The target is the CST complex subunit Ten1 from Dothideomycetes incertae sedis.

Target sequence: MSTPIPSKLIFLSDLPTHKARDKVRFLACVETYDPVLGLLHCTHAYPRASTPVIAHIQVNLVLESLTHALLQTGAWLNVIGYVAERPPGRNPYGGVRATRLPGARSVFVQAVVVWEAGEVAVAQYERALEGRKACAI

Starting minibinder sequence: MSKKEAEEIIDEVIVDYEADDELEGKKANKGRWLKALKRFVRHLITNLPKQTNPSEEKKKKYKELKEKVKKAKNPKELKKIVDEFLKILESQ

Backbone model:
Amino acid sequence: MSTPIPSKLIFLSDLPTHKARDKVRFLACVETYDPVLGLLHCTHAYPRASTPVIAHIQVNLVLESLTHALLQTGAWLNVIGYVAERPPGRNPYGGVRATRLPGARSVFVQAVVVWEAGEVAVAQYERALEGRKACAI
Amino acid sequence: MSKKEAEEIIDEVIVDYEADDELEGKKANKGRWLKALKRFVRHLITNLPKQTNPSEEKKKKYKELKEKVKKAKNPKELKKIVDEFLKILESQ
């Protein structure tokens, strides 16, 4: 019998280092919403030198939490979820153009909780999380 | 989503809530998080029974549980509601 553990708080750009079924928490900025595929396409370009990453967030379990405001390009939200395998078949990028994010890596996340970040000071968040990661080495 | 998966998700989210570092203002973030957790619980109570063709008595109980979700003040209260829901979901 295993005891539940907290999700790992990471930068979105860290997602490619995680494996399927890893439980993660991250701050994300909405690029676009694809209602046909049930995906929010999100980014957070930090650290600045990192390879760009698109998080394709599966929202089927959190539809009641998706307000009109959270679906807008530029909205910030908190995500708790599990790293998922890429679904077969359809184009996973939706409305995100390659020219916006050249060379970006795609990671799928099954969201289980999302909530608005409110008036988050993104730079302050970035410094705090960076410091936390440095101490956890 | 199965009953077991729902129970596991709730338990894990509660652990996250209690372990949360205060990266974004303490009270406002916890309030928004609790609200999102309530929405997830309402989603479960609404959608899991659809596959079970519930009796009118069960439907009434589910409606009462949704009202309790509105009043819950913390994740522990939500966990109790989820536990009661899952018992009813499995009952005859």

All structures and binding effects here are computed predictions, not measurements.

The first variant combines A19V in the binder's first helix, D21K and L23Q in the following loop, and F40W in the second helix. The starting design cannot be placed reliably on the target, so the old residues have no known partners. If these changes are made, binding is likely to be poorer. The variant cannot be placed either, so contacts offer no explanation.

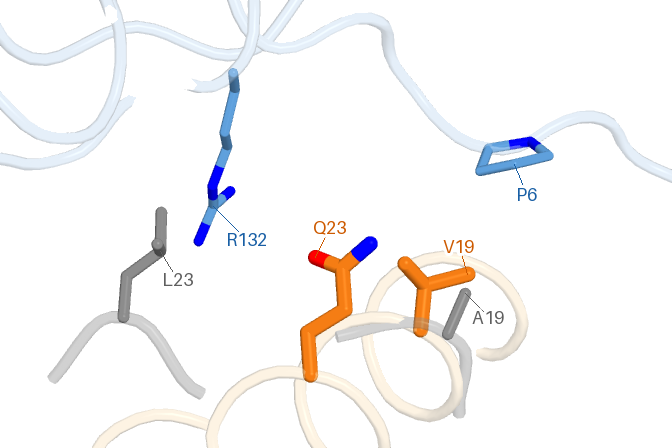
L23Q and A19V near target Pro6 and Arg132, with the old binder laid onto the new pose, old side chains gray, new ones orange and target residues blue. The close-ups each come from a single predicted structure, whose polar contacts are dashed; the text follows the consensus of the predictions, so the two can differ.

Back on the starting design, R32Q removes a positive charge from the second helix, again with no known contacts. The result is predicted to be a looser binder. Its placement stays uncertain, as does the reason.

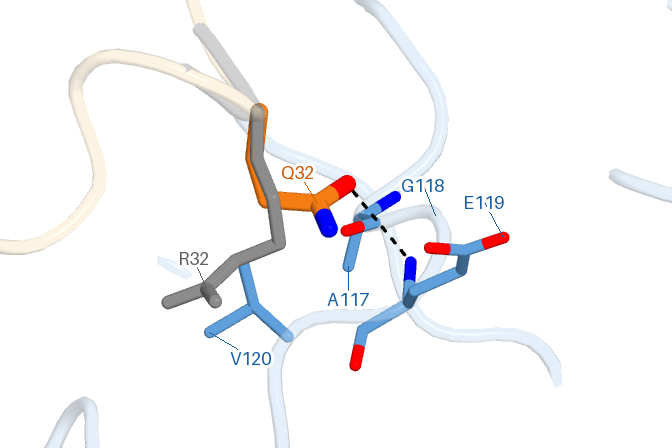
R32Q near target Ala117, Gly118 and Glu119, with the old binder laid onto the new pose.

Also on the starting design come I14V in the first helix, L23P and E24V in the loop, and W33Y in the second helix. Together they make predicted binding much stronger, and they are carried forward. A defined interface appears: binder Pro23 rests against target Leu9 and Tyr125, binder Val24 against target Gln124 and Tyr125, and binder Tyr33 against target Ile80, Val113 and Trp115. Binder Val14 has no steady partner. A stiffer, less charged loop may suit this largely nonpolar surface, but no single change can claim the credit.

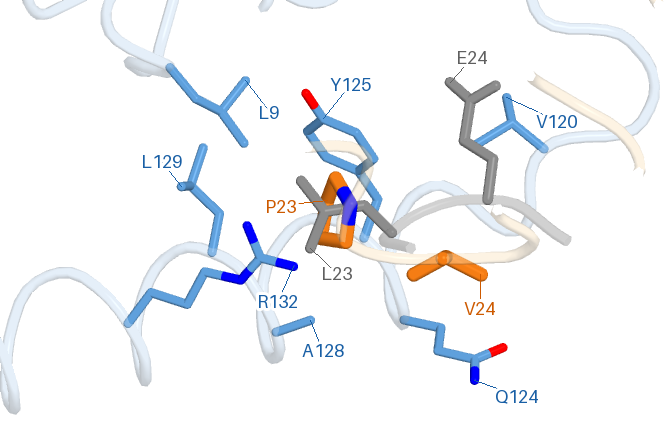
L23P and E24V with target Leu9, Gln124 and Tyr125.

V13A trims a first-helix residue that lies against target Val113. Predicted affinity after this change is greatly improved, and it is kept. Binder Ala13 only grazes Val113, while binder Phe40 gains contact with target Ser65 and binder Tyr33 leaves target Ile80. The smaller side chain probably lets the helices settle more comfortably on the target.

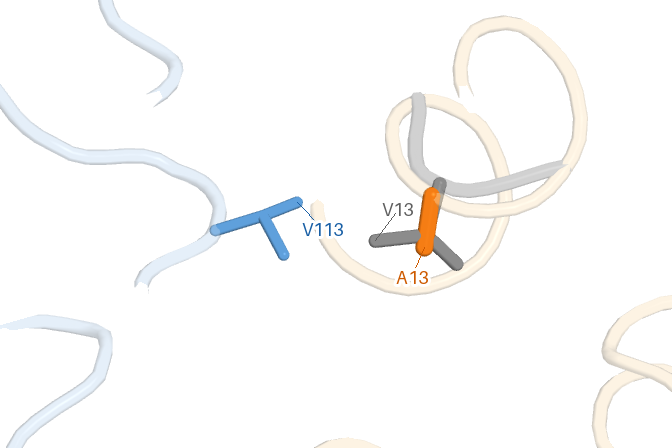
V13A beside target Val113.

The next variant joins V24L in the loop with R32M, A36L and F40Y in the second helix. Binder Val24, Ala36 and Phe40 touch target Gln124, Trp115 and Ser65, respectively, and binder Arg32 hydrogen-bonds to the target backbone at Glu116 and Ala117. With these changes, binding is likely to be far poorer than for the best design so far. The binder no longer has a reliable placement. Methionine cannot replace arginine's hydrogen bonds, and the added bulk elsewhere may crowd the interface.

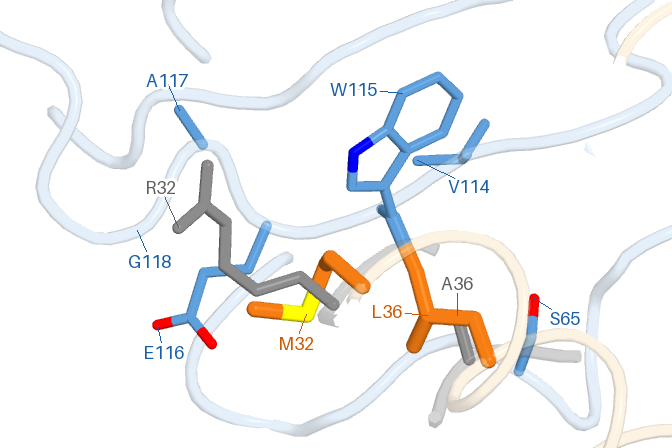
R32M and A36L with target Ser65, Trp115, Glu116 and Ala117.

Now A36L is tried with E5V and D11R in the first helix. Binder Ala36 touches target Trp115, while binder Glu5 and Asp11 touch target Leu61 and Pro4. The modelled result is a much looser binder. Those contacts persist, binder Arg11 bonds to the backbone of target Ser2, and binder Leu36 reaches target Val114, but binder Arg39 loses its salt bridge to target Glu116. Leucine may be too large here, though the other changes could also be responsible.

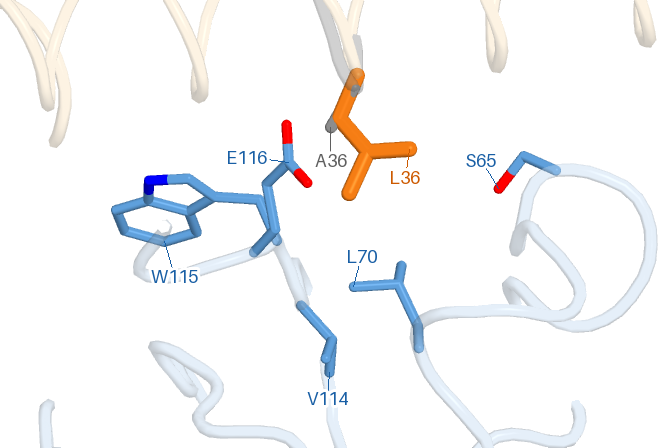
A36L among target Ser65, Val114, Trp115 and Glu116.

N29K replaces a second-helix asparagine that both leans on and hydrogen-bonds to target Trp115. It makes computed binding much weaker. The lysine loses those interactions and sits near target Arg25, and several first-helix contacts rearrange. A lost hydrogen bond plus repulsion between positive charges is the likely cost.

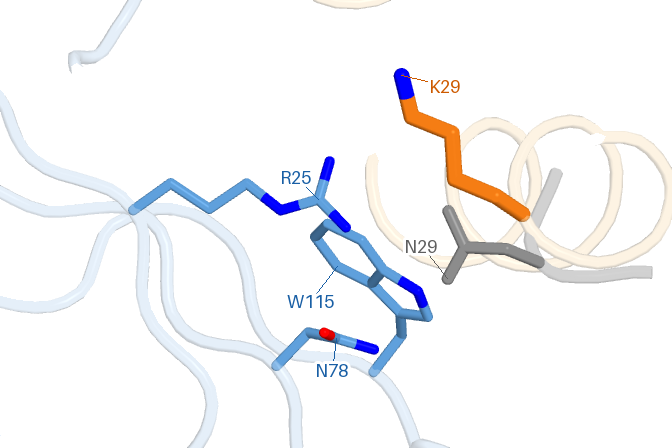
N29K with target Arg25, Asn78 and Trp115.

G31E adds an acidic side chain at a second-helix position with no lasting target contact. Expected affinity is about unchanged, and the change is not kept. The glutamate finds no partner either, which probably explains why it matters so little.

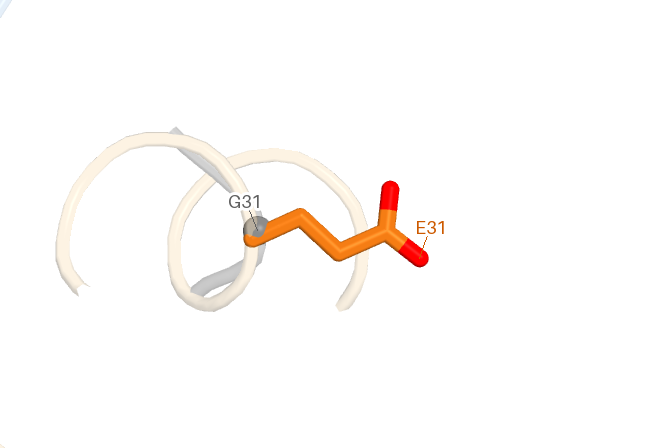
G31E, with no target residue close enough to draw.

Farther along the second helix are H43Y, L44V and N47E. Of the old residues, only binder His43 steadily touches the target, at Glu64. If these changes are made, binding is likely to be better, and this becomes the best design so far. Binder Tyr43 stays against Glu64, while Val44 and Glu47 remain off the interface. Binder Ile9 gains target Val62 and binder Ala36 takes over from Phe40 at target Ser65, although binder Arg39 loses its salt bridge. A subtle repacking may be behind the gain, which belongs to the group.

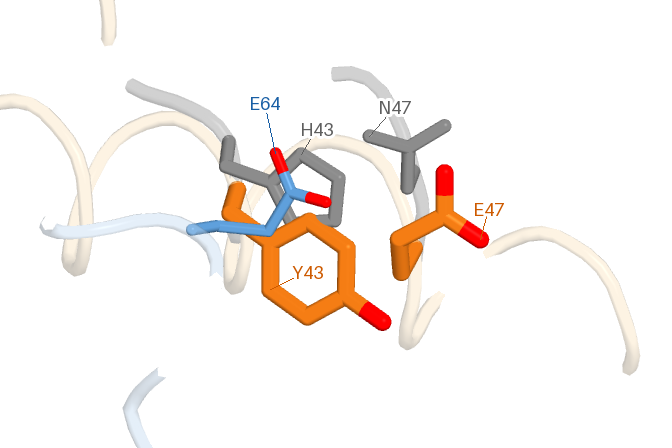
H43Y and N47E with target Glu64.

V15T in the first helix comes with R32L, Y33W and Y43R in the second. Binder Val15 covers target Pro4, Ile5 and Pro6, and binder Arg32 holds the target backbone. Binder Tyr33 meets target Val113 and Trp115, and binder Tyr43 meets target Glu64. The outcome is a far looser predicted binder. The pose shifts: Leu32 lacks the backbone bonds, Thr15 loses Pro4, and Trp33 loses Val113. New bonds from binder Arg43 to the backbone of target Leu61 and Val112 apparently cannot compensate.

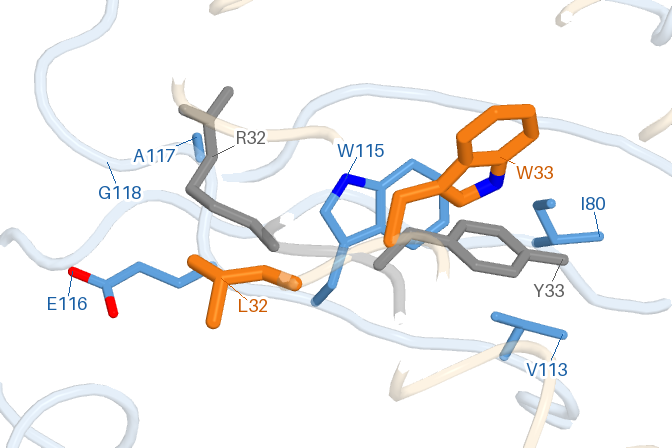
R32L and Y33W with target Val113, Trp115, Glu116 and Ala117.

E5F, D16H and A36I span both interface helices. Binder Glu5 touches target Leu61, and binder Ala36 touches target Ser65 and Trp115. Binder Asp16 hydrogen-bonds to the side chain and backbone of target Ser7 and forms a salt bridge with target Lys23. The changes make predicted binding much weaker. No dependable pose remains, plausibly because histidine cannot reproduce aspartate's polar network and branched isoleucine needs more room than alanine.

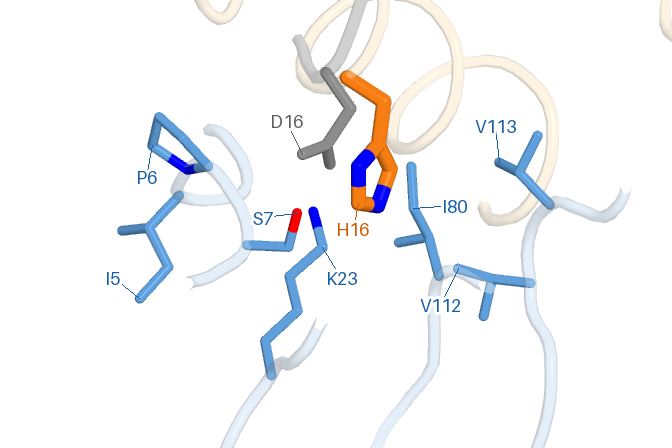
D16H near target Ser7, Lys23 and Ile80, with the variant laid onto the earlier design's pose.

D16S alters the same aspartate, alongside D21G and F40M. In the loop, binder Asp21 touches target Leu9 and holds target Arg132 by a salt bridge and a backbone hydrogen bond, while binder Phe40 only skims the target. Modelled affinity is sharply reduced. Binder Ser16 keeps just a hydrogen bond to target Lys23, Gly21 keeps just its backbone bond, and Met40 remains marginal. Removing acids that face positive target residues is the likely problem.

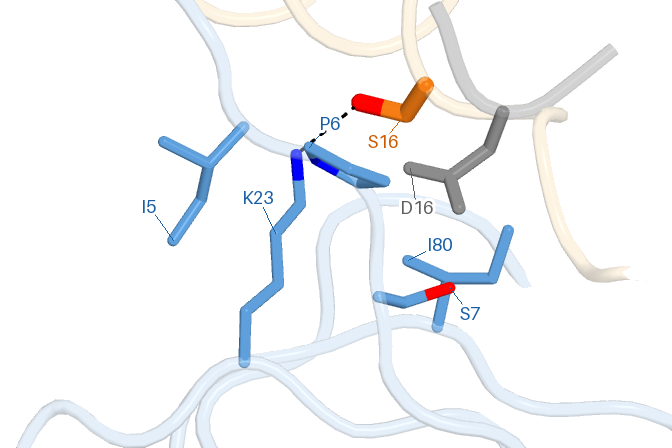
D16S with target Ser7, Lys23 and Ile80.

E22D, V24E and G25N all fall in the binder's loop. Glu22 forms a salt bridge with target Arg25, Val24 touches target Gln124, and Gly25 has no steady partner. If the loop is changed this way, binding is likely to be far poorer. Binder Asp22 retains a backbone bond to target Arg132 but loses the bridge, perhaps for lack of reach. Binder Glu24 only brushes a mostly nonpolar target patch, which may disfavor its charge, and Asn25 stays free.

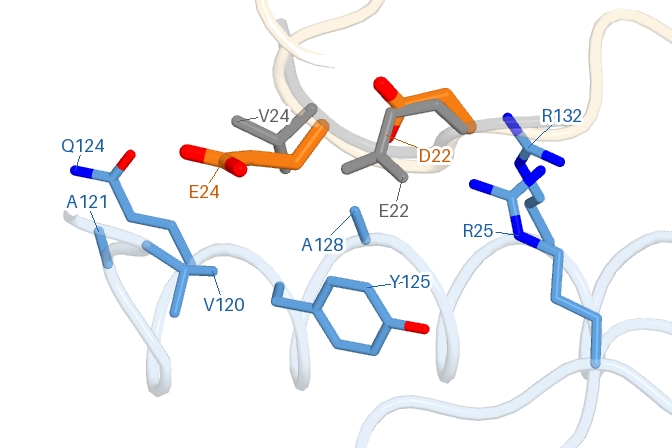
E22D and V24E with target Arg25, Gln124, Tyr125 and Arg132.

E12L is evaluated with Y33M and Y43K. First-helix Glu12 forms a salt bridge with target Lys23 and a hydrogen bond with target Tyr82. Binder Tyr33 lies on target Val113 and Trp115, and binder Tyr43 on target Glu64. The result is expected to bind more loosely. Binder Leu12 touches target Ile80 and Val112 without polar bonds, Met33 loses Val113, and Lys43 stays on Glu64. Binder Asp16 also loses its bridge to Lys23, so leaving that charge unpaired may contribute.

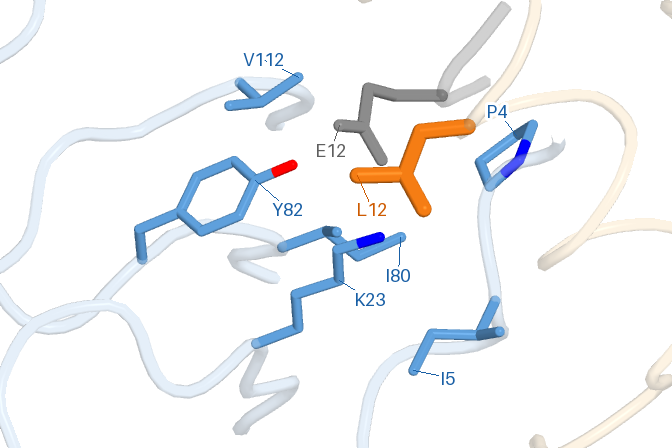
E12L with target Lys23, Ile80, Tyr82 and Val112.

Another variant combines E12D, D21E, E22N and E90N. Binder Glu12, Asp21 and Glu22 pair with target Lys23, Arg132 and Arg25, respectively, while fourth-helix Glu90 is off the interface. These changes make computed binding much weaker. Binder Asp12 and Glu21 keep their salt bridges, but Asn22 offers Arg25 only a hydrogen bond, and contacts with target Leu61 and Val62 thin out. The lost charge pair may matter, though the contacts only partly explain so large a drop.

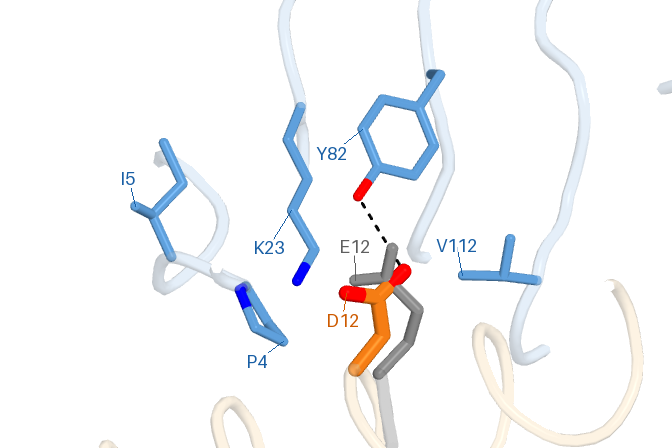
E12D with target Pro4, Lys23 and Tyr82.

N29Y puts an aromatic ring in place of the binder asparagine that hydrogen-bonds to target Trp115. Predicted affinity is greatly reduced, and the binder cannot be positioned with confidence. Together with N29K, this suggests that the site needs a compact polar side chain.

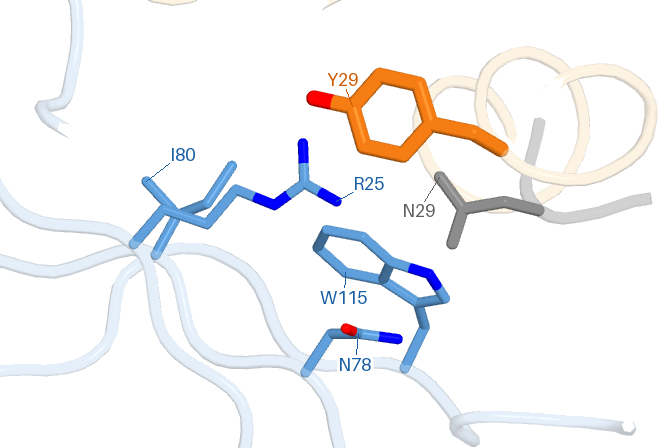
N29Y with target Arg25, Asn78, Ile80 and Trp115.

D21G and E22G remove the loop side chains that pair with target Arg132 and Arg25, while F40M replaces a lightly contacting second-helix residue. With this combination, binding is likely to be far poorer. Both salt bridges vanish, although binder Asp20 picks up one with Arg132. Adjacent glycines may also leave the loop too flexible.

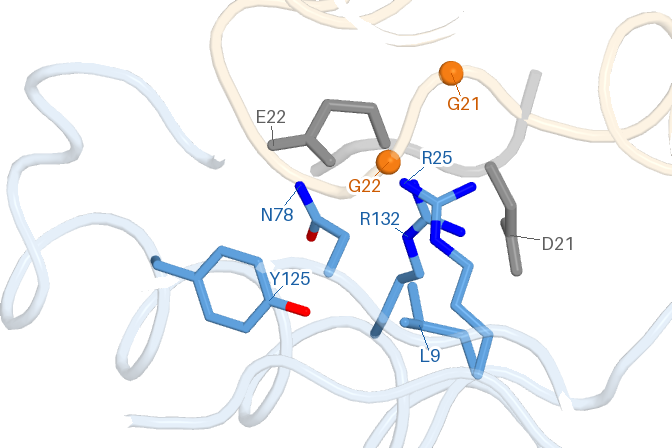
E22G and D21G with target Leu9, Arg25 and Arg132.

E22L, R32S and Y43N replace binder residues that engage target Arg25, the target backbone at Glu116 and Ala117, and target Glu64, respectively. The result is modelled as a much looser binder. In a shifted pose, binder Leu22 nestles against target Leu9, Tyr125, Ala128 and Leu129, binder Ser32 reaches only Glu116, and binder Asn43 has no steady contact. The new nonpolar contacts seem a poor trade for the lost polar anchors.

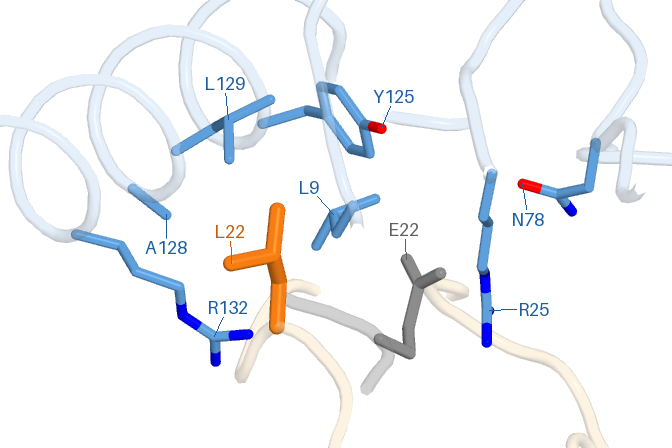
E22L with target Leu9, Arg25, Tyr125, Ala128 and Leu129.

D11E lengthens a first-helix acid that rests on target Pro4. Expected affinity after this change is reduced. Binder Glu11 makes only glancing contact with Pro4, and binder Ile9 loses target Val112. Since the charge is the same, the shorter side chain probably just fits better.

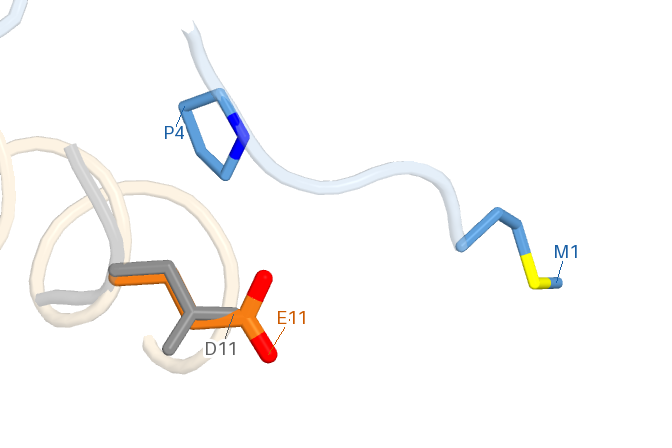
D11E with target Met1 and Pro4.

The best design overall carries V13A, I14V, L23P, E24V, W33Y, H43Y, L44V and N47E. It has a confidently modelled interface and is predicted to bind far better than the start.

Final sequence: MSKKEAEEIIDEAVVDYEADDEPVGKKANKGRYLKALKRFVRYVITELPKQTNPSEEKKKKYKELKEKVKKAKNPKELKKIVDEFLKILESQ

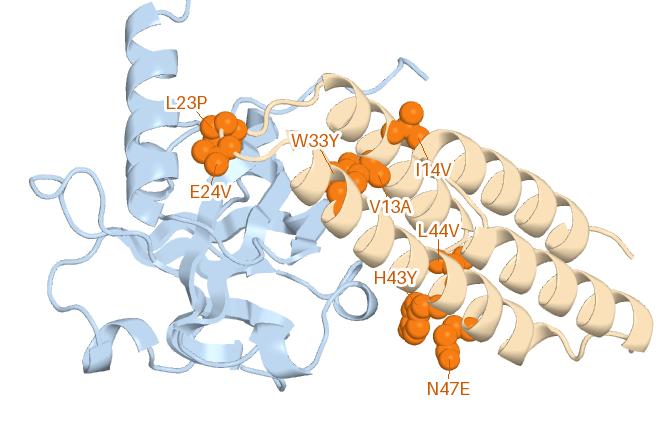
The final complex, with the target pale blue, the binder pale orange and side chains that differ from the start as orange spheres.

For this target, the predictions favor a binder that presents two helices and the loop between them, with acids facing the target's positive residues. Binder Glu12 and Asp16 pair with target Lys23, binder Asp21 with target Arg132, and binder Glu22 with target Arg25. Modest nonpolar side chains fill in around them: binder Ile9 on target Leu61, Val62 and Val112, binder Val15 on target Pro4 to Pro6, and binder Pro23 and Val24 on target Leu9, Gln124 and Tyr125.

The second helix does best with compact, hydrogen-bonding Asn29, aromatic Tyr33 and small Ala36 around target Trp115. Binder Arg32 reaches the neighboring target backbone, and binder Tyr43 lies against target Glu64.

Single changes give the clearest evidence, favoring alanine over valine at binder position 13, aspartate over glutamate at 11, and asparagine over lysine or tyrosine at 29. The grouped changes more tentatively argue against adding bulk at 36, replacing Arg32, shortening Glu22 or neutralizing the salt-bridging acids, even when the replacement makes new contacts of its own.